Recognition of a nuclear transport factor 2 family protein by an antibody Fv

The target, a nuclear transport factor 2 family protein from Sphingobacteriaceae, presents a site where aromatic rings lie among glutamines and charged side chains. A binder must cover the rings while supplying partners for the polar groups it shields from water. All structures here are computed, and every shift in binding is a prediction that no experiment has checked.

Target sequence: MKLNLLRFVFLSCLSMLTLTAQAQKIDKEFRSFYKGLQRNIETDRVEAITNIVHFPLQTIYWVDELNNLSEEEKRDGLLESEDFDRYRSVIFNEDVKRIIPRRQVEQVQQIDIESSGDYYKKLAELIDPGSTLLELYCQYGEYDTVGDNYFAFVFGKVNGEYRILAYYTDTRVKE

Starting Fv: VH: DVQLQESGPSLVKPSQTLSLTCSVTGDSKSAAYLSWIRKFPGNRLEYMGYVTPGGAVNYNPSLKSRISITRDTSKNQYYLDLNSVTTEDTATYYCANFLSPYWGQGTLVTVSA VL: DIVLTQSPATLSVTPGNSVSLSCRASQSDPEYLHWYQQKSHESPRLLIKFATILASGIPSRFSGSGSGTDFTLSINSVETEDFGMYFCQQDQVPPSTFGGGTKLEIK

Numbering is sequential along each chain. Binder residues carry the prefix VH or VL, and unprefixed residues belong to the target. Each round alters the baseline, the best design so far.

At the start, VH Y33 in CDR-H1 rests on Y137, while VH P53 in CDR-H2 lies against W62, Y137 and Y150. VH Y50 and VH N58 hydrogen bond to Q109. The light chain adds hydrogen bonds from VL Y32 to R103 and from the VL D91 backbone to Q107.

The first round, VH Y33W, scores level with the baseline. The indole packs on the strand residue Y137 as the phenol did, so the larger ring finds no new partner. The contact of VH P53 with W62 and the hydrogen bond from VH N58 to Q109 are lost, and the starting design is retained.

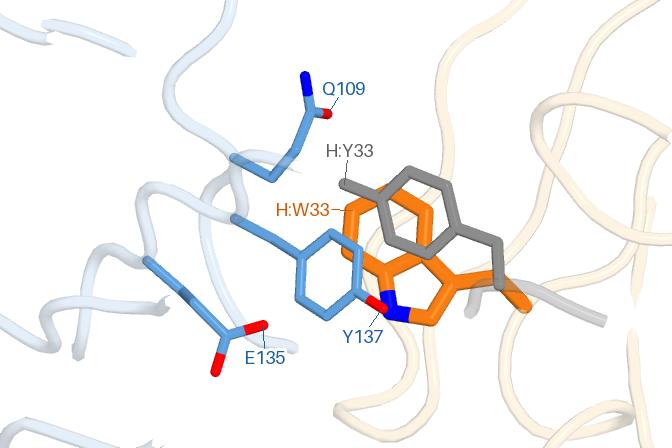
VH Y33W near Q109, E135 and Y137, with the old side chain gray, the new one orange and target residues blue. Each close-up shows one of several predicted models, with close polar atoms joined by dashes; the description keeps to bonds found in a majority of the models.

Round two combines VH K29P + VL Q92F, and the prediction is essentially unchanged. In CDR-H1, VH K29 only grazed E65, and the proline has no lasting contact. In CDR-L3, a marginal touch on Q107 becomes a hydrogen bond from the VL F92 backbone, which needs no aromatic ring. The pose shifts, framework residue VH T73 leaves D64, and the pair is set aside.

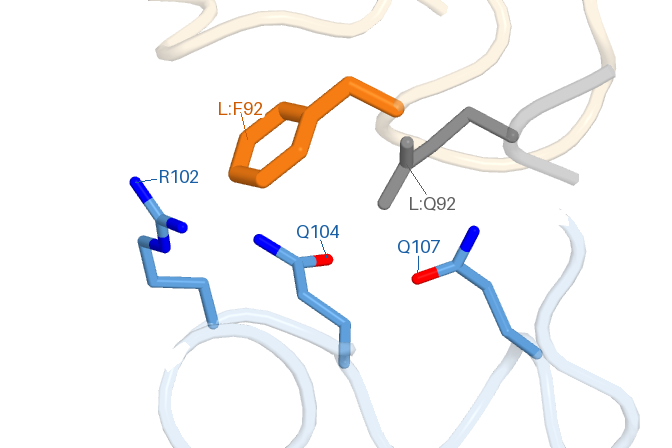
VL Q92F with target residues R102, Q104 and Q107.

VH Y33I, in round three, brings neither a predicted gain nor a loss. The branched aliphatic side chain still packs on Y137, suggesting that this contact does not require ring stacking. The pose moves and VH P53 loses W62. The baseline stands.

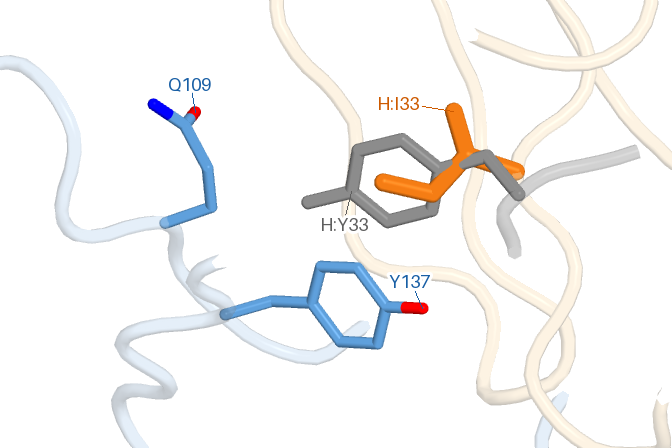
VH Y33I beside Q109 and Y137.

In round four, VH K29R + VH T52I is computed to be about neutral. VH R29 brushes W62 and Y150 instead of E65. In CDR-H2, VH T52 lay at the fringe of Y120, E135 and Y168, whereas isoleucine packs on E135, though it cannot hydrogen bond to a carboxylate. In the shifted pose VL I53 reaches Y143 and VH T73 leaves D64. Neither change is kept.

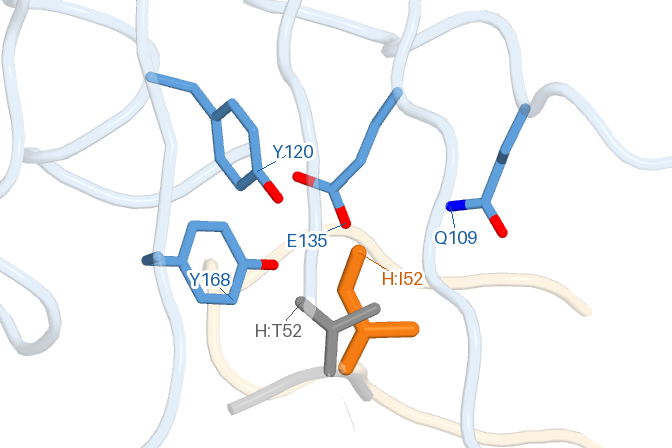
VH T52I among Q109, Y120, E135 and Y168.

Round five, VH Y33F, comes out even in the prediction. Packing on Y137 survives removal of the hydroxyl, while VH P53 again loses W62. The hydroxyl appears dispensable, but deleting it earns nothing, so tyrosine stays.

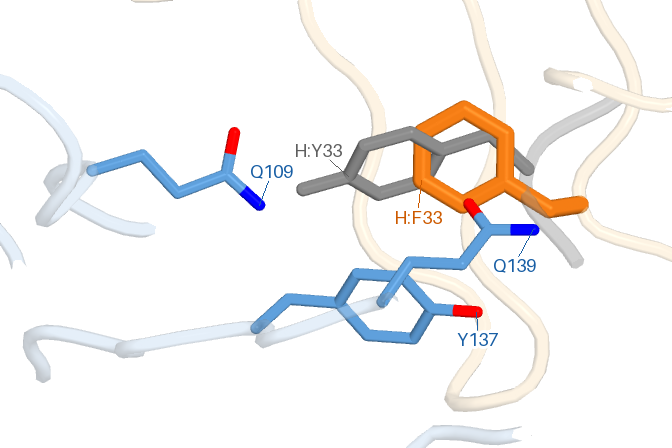
VH Y33F with Q109, Y137 and Q139.

With VH L99R + VL K49I in round six, the modelled interface is about as good as before. VH L99 in CDR-H3 packed on Q139. The arginine instead hydrogen bonds to Q107, but brings its positive charge close to R103. Framework residue VL K49 had no stable partner, and isoleucine there packs on V146. As the pose adjusts, VH T52 bonds to Y120 and VH P53 trades W62 for Y168, while VL F50 loses G141. Repulsion and lost packing may cancel the additions, and the pair is dropped.

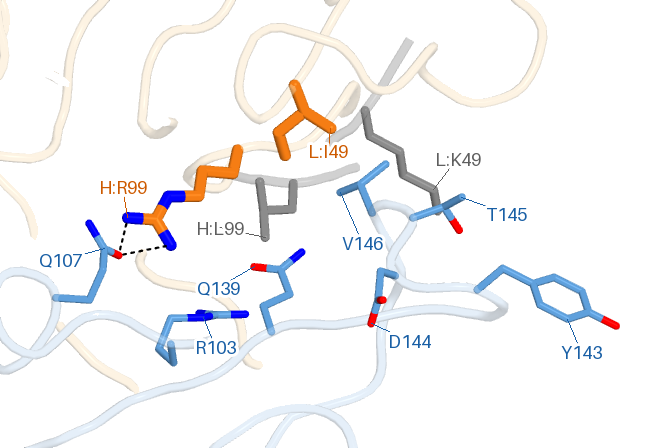
VH L99R + VL K49I with R103, Q107, Q139, Y143, D144, T145 and V146.

Round seven, VL F50S, gives a predicted loss. The CDR-L2 phenylalanine lay against Y140 and G141, where a strand runs into a loop, and with serine the complex can no longer be placed reliably. A broad ring suits the exposed backbone of a glycine, and a small polar side chain probably cannot replace that cover. Phenylalanine is retained.

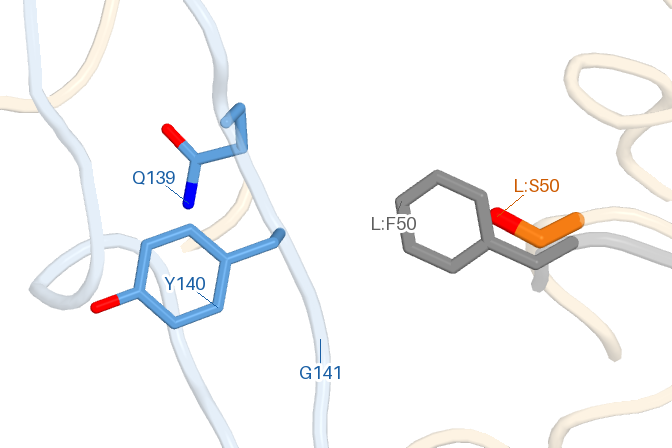
VL F50S laid onto the earlier design's pose, with Q139, Y140 and G141.

VH Y33R, in round eight, comes out ahead in the prediction. Arginine packs on Y137 as tyrosine did. Elsewhere VL I53 gains Y143, VL S56 gains V146, and VH T73 loses D64. Tryptophan, isoleucine and phenylalanine all touched Y137 without benefit, so packing alone does not explain the result. An attraction between the cation and the aromatic ring is plausible, though the contacts do not establish it. This design becomes the baseline.

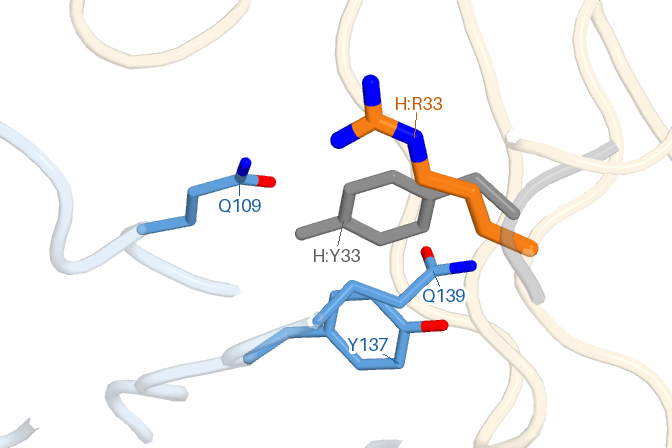
VH Y33R alongside Q109, Y137 and Q139.

Round nine pairs VH G54I + VH N58Q, and the modelled interface deteriorates sharply. In the baseline's CDR-H2, the VH G54 backbone hydrogen bonds to Y168 and VH N58 packs on Q109. The variant yields no trustworthy pose. A branched side chain could crowd the loop, or the longer amide could fit poorly beside Q109, but the two effects cannot be separated. Both changes are discarded.

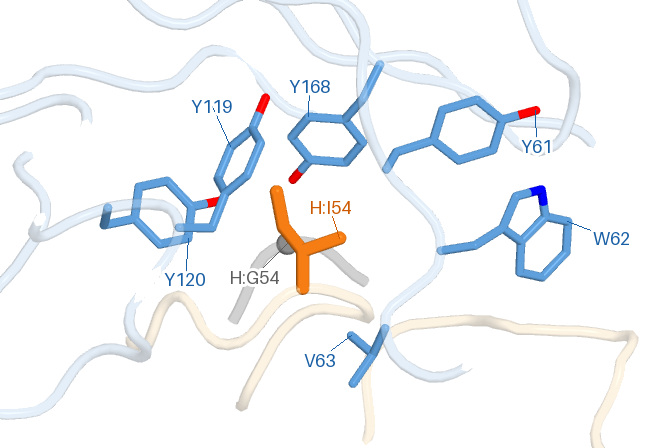
VH G54I with Y61, W62, V63, Y119, Y120 and Y168.

In round ten, VH G54P is computed to be favorable. The glycine's backbone bond to Y168 gives way to proline packing against W62, Y119, Y120 and Y168, while VH T52 loses a hydrogen bond to E135. Proline's compact nonpolar ring suits an aromatic hollow and may also stiffen the loop. The position evidently has room for a side chain, so any difficulty with isoleucine would more likely be one of shape. The proline joins the baseline.

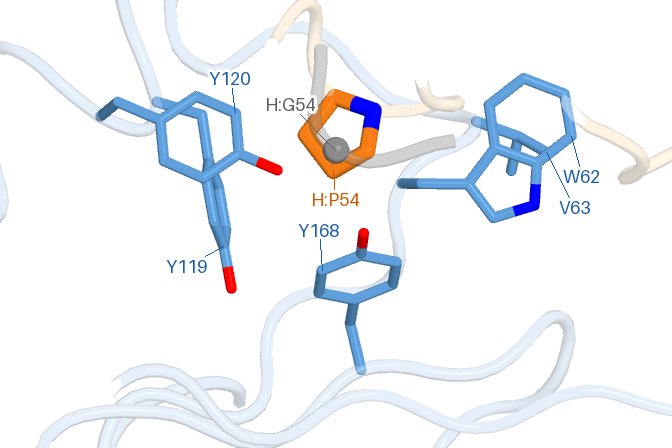
VH G54P among W62, V63, Y119, Y120 and Y168.

VH T52H, in round eleven, scores below that baseline. Threonine hydrogen bonded to Y120, whereas histidine packs on Y137 without replacing the bond, and the VH F98 backbone loses its hydrogen bond to Q139. The rigid imidazole may be poorly placed to reach a polar partner here. The change is not adopted.

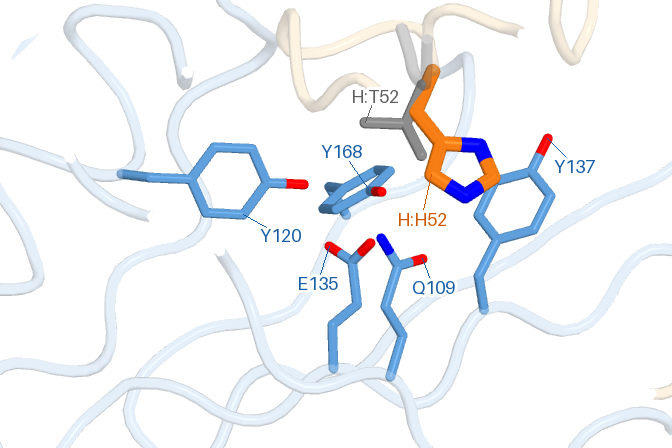
VH T52H with Q109, Y120, E135, Y137 and Y168.

Round twelve, VL P94F, leaves the prediction much where it was. This CDR-L3 proline only skims E106 and Q107 in the baseline, and phenylalanine only skims Q109. VH A56 gains packing on I111 as VL F50 loses G141. The polar rim seems to offer a large ring little to hold, and proline remains.

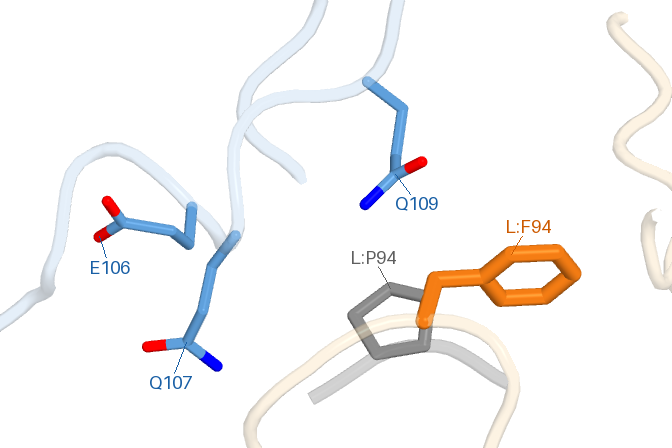
VL P94F near E106, Q107 and Q109.

In round thirteen, VH F98N scores on a par with the baseline. The CDR-H3 phenylalanine both packed on Q139 and bonded to it through the backbone. Asparagine makes only glancing contact with Q139 and D148, while VH A56 picks up I111. The contacts do not clearly explain why the loss is tolerated. The baseline is unchanged.

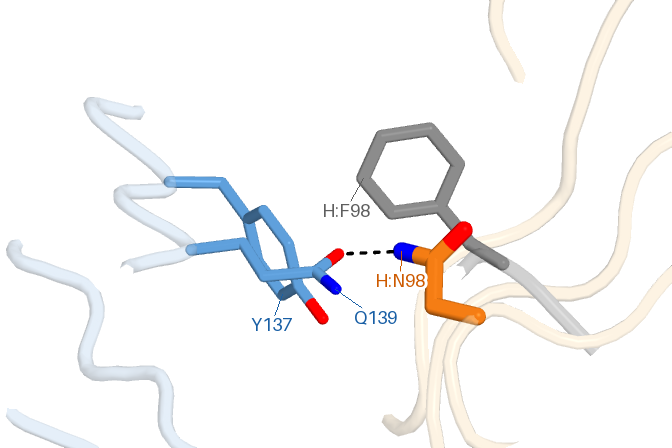
VH F98N beside Y137 and Q139.

Round fourteen, VH A32G + VH T52N, produces a predicted gain. In CDR-H1, the alanine's faint contact with Y137 and Q139 becomes an equally faint one from glycine to Y137 and Y150. VH N52 gives up the threonine's bond to Y120, but hydrogen bonds to E135 and packs on Y137. VH Y50 also gains packing on Q109, and VH P53 on Y168. Unlike isoleucine or histidine at this position, the small amide bonds to the carboxylate, which may account for the gain, although the glycine's share cannot be excluded. Both changes are kept.

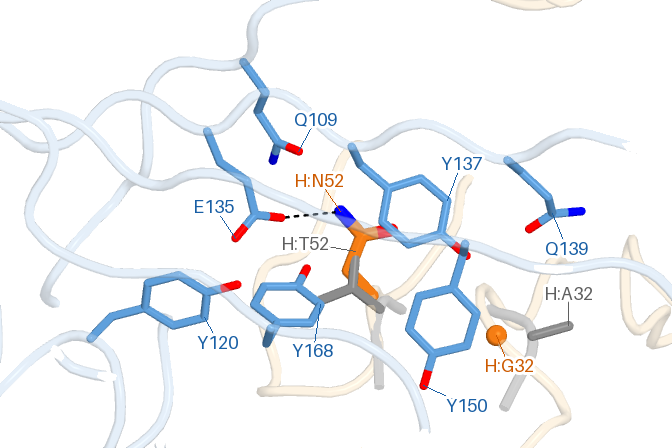
VH A32G + VH T52N with Q109, Y120, E135, Y137, Q139, Y150 and Y168.

The best design overall is therefore VH A32G + VH Y33R + VH T52N + VH G54P. It scores far above the start in the prediction, with a confidently modelled interface.

Final Fv: VH: DVQLQESGPSLVKPSQTLSLTCSVTGDSKSAGRLSWIRKFPGNRLEYMGYVNPPGAVNYNPSLKSRISITRDTSKNQYYLDLNSVTTEDTATYYCANFLSPYWGQGTLVTVSA VL: DIVLTQSPATLSVTPGNSVSLSCRASQSDPEYLHWYQQKSHESPRLLIKFATILASGIPSRFSGSGSGTDFTLSINSVETEDFGMYFCQQDQVPPSTFGGGTKLEIK

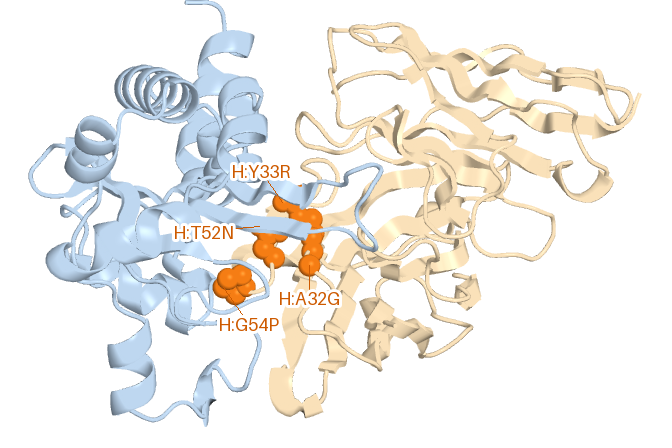
The whole final complex, with the target pale blue, the binder pale orange and the side chains that differ from the start as orange spheres.

On this target, the predictions favor compact nonpolar rings against the aromatic cluster of W62, Y119, Y120, Y137, Y150 and Y168, supplied by VH P53 and VH P54. Over Y137 they prefer VH R33 to the uncharged side chains tried. Beside E135 they favor a small hydrogen bond donor, VH N52, tested only together with VH G32. At Y140 and G141 they favor keeping the aromatic cover of VL F50.

Polar partners complete the final model. VH Y50 and the VH V57 backbone bond to Q109, VL Y32 to R103 and the Q139 backbone, and VL D91 and VL Q92 through their backbones to Q107. VL E31 forms a salt bridge with R102, as VL K49 does with D148. The predictions argue against VL S50, VH H52 and the combination of VH I54 with VH Q58, and they show no reward for large rings at VL 92 or VL 94 on the polar rim.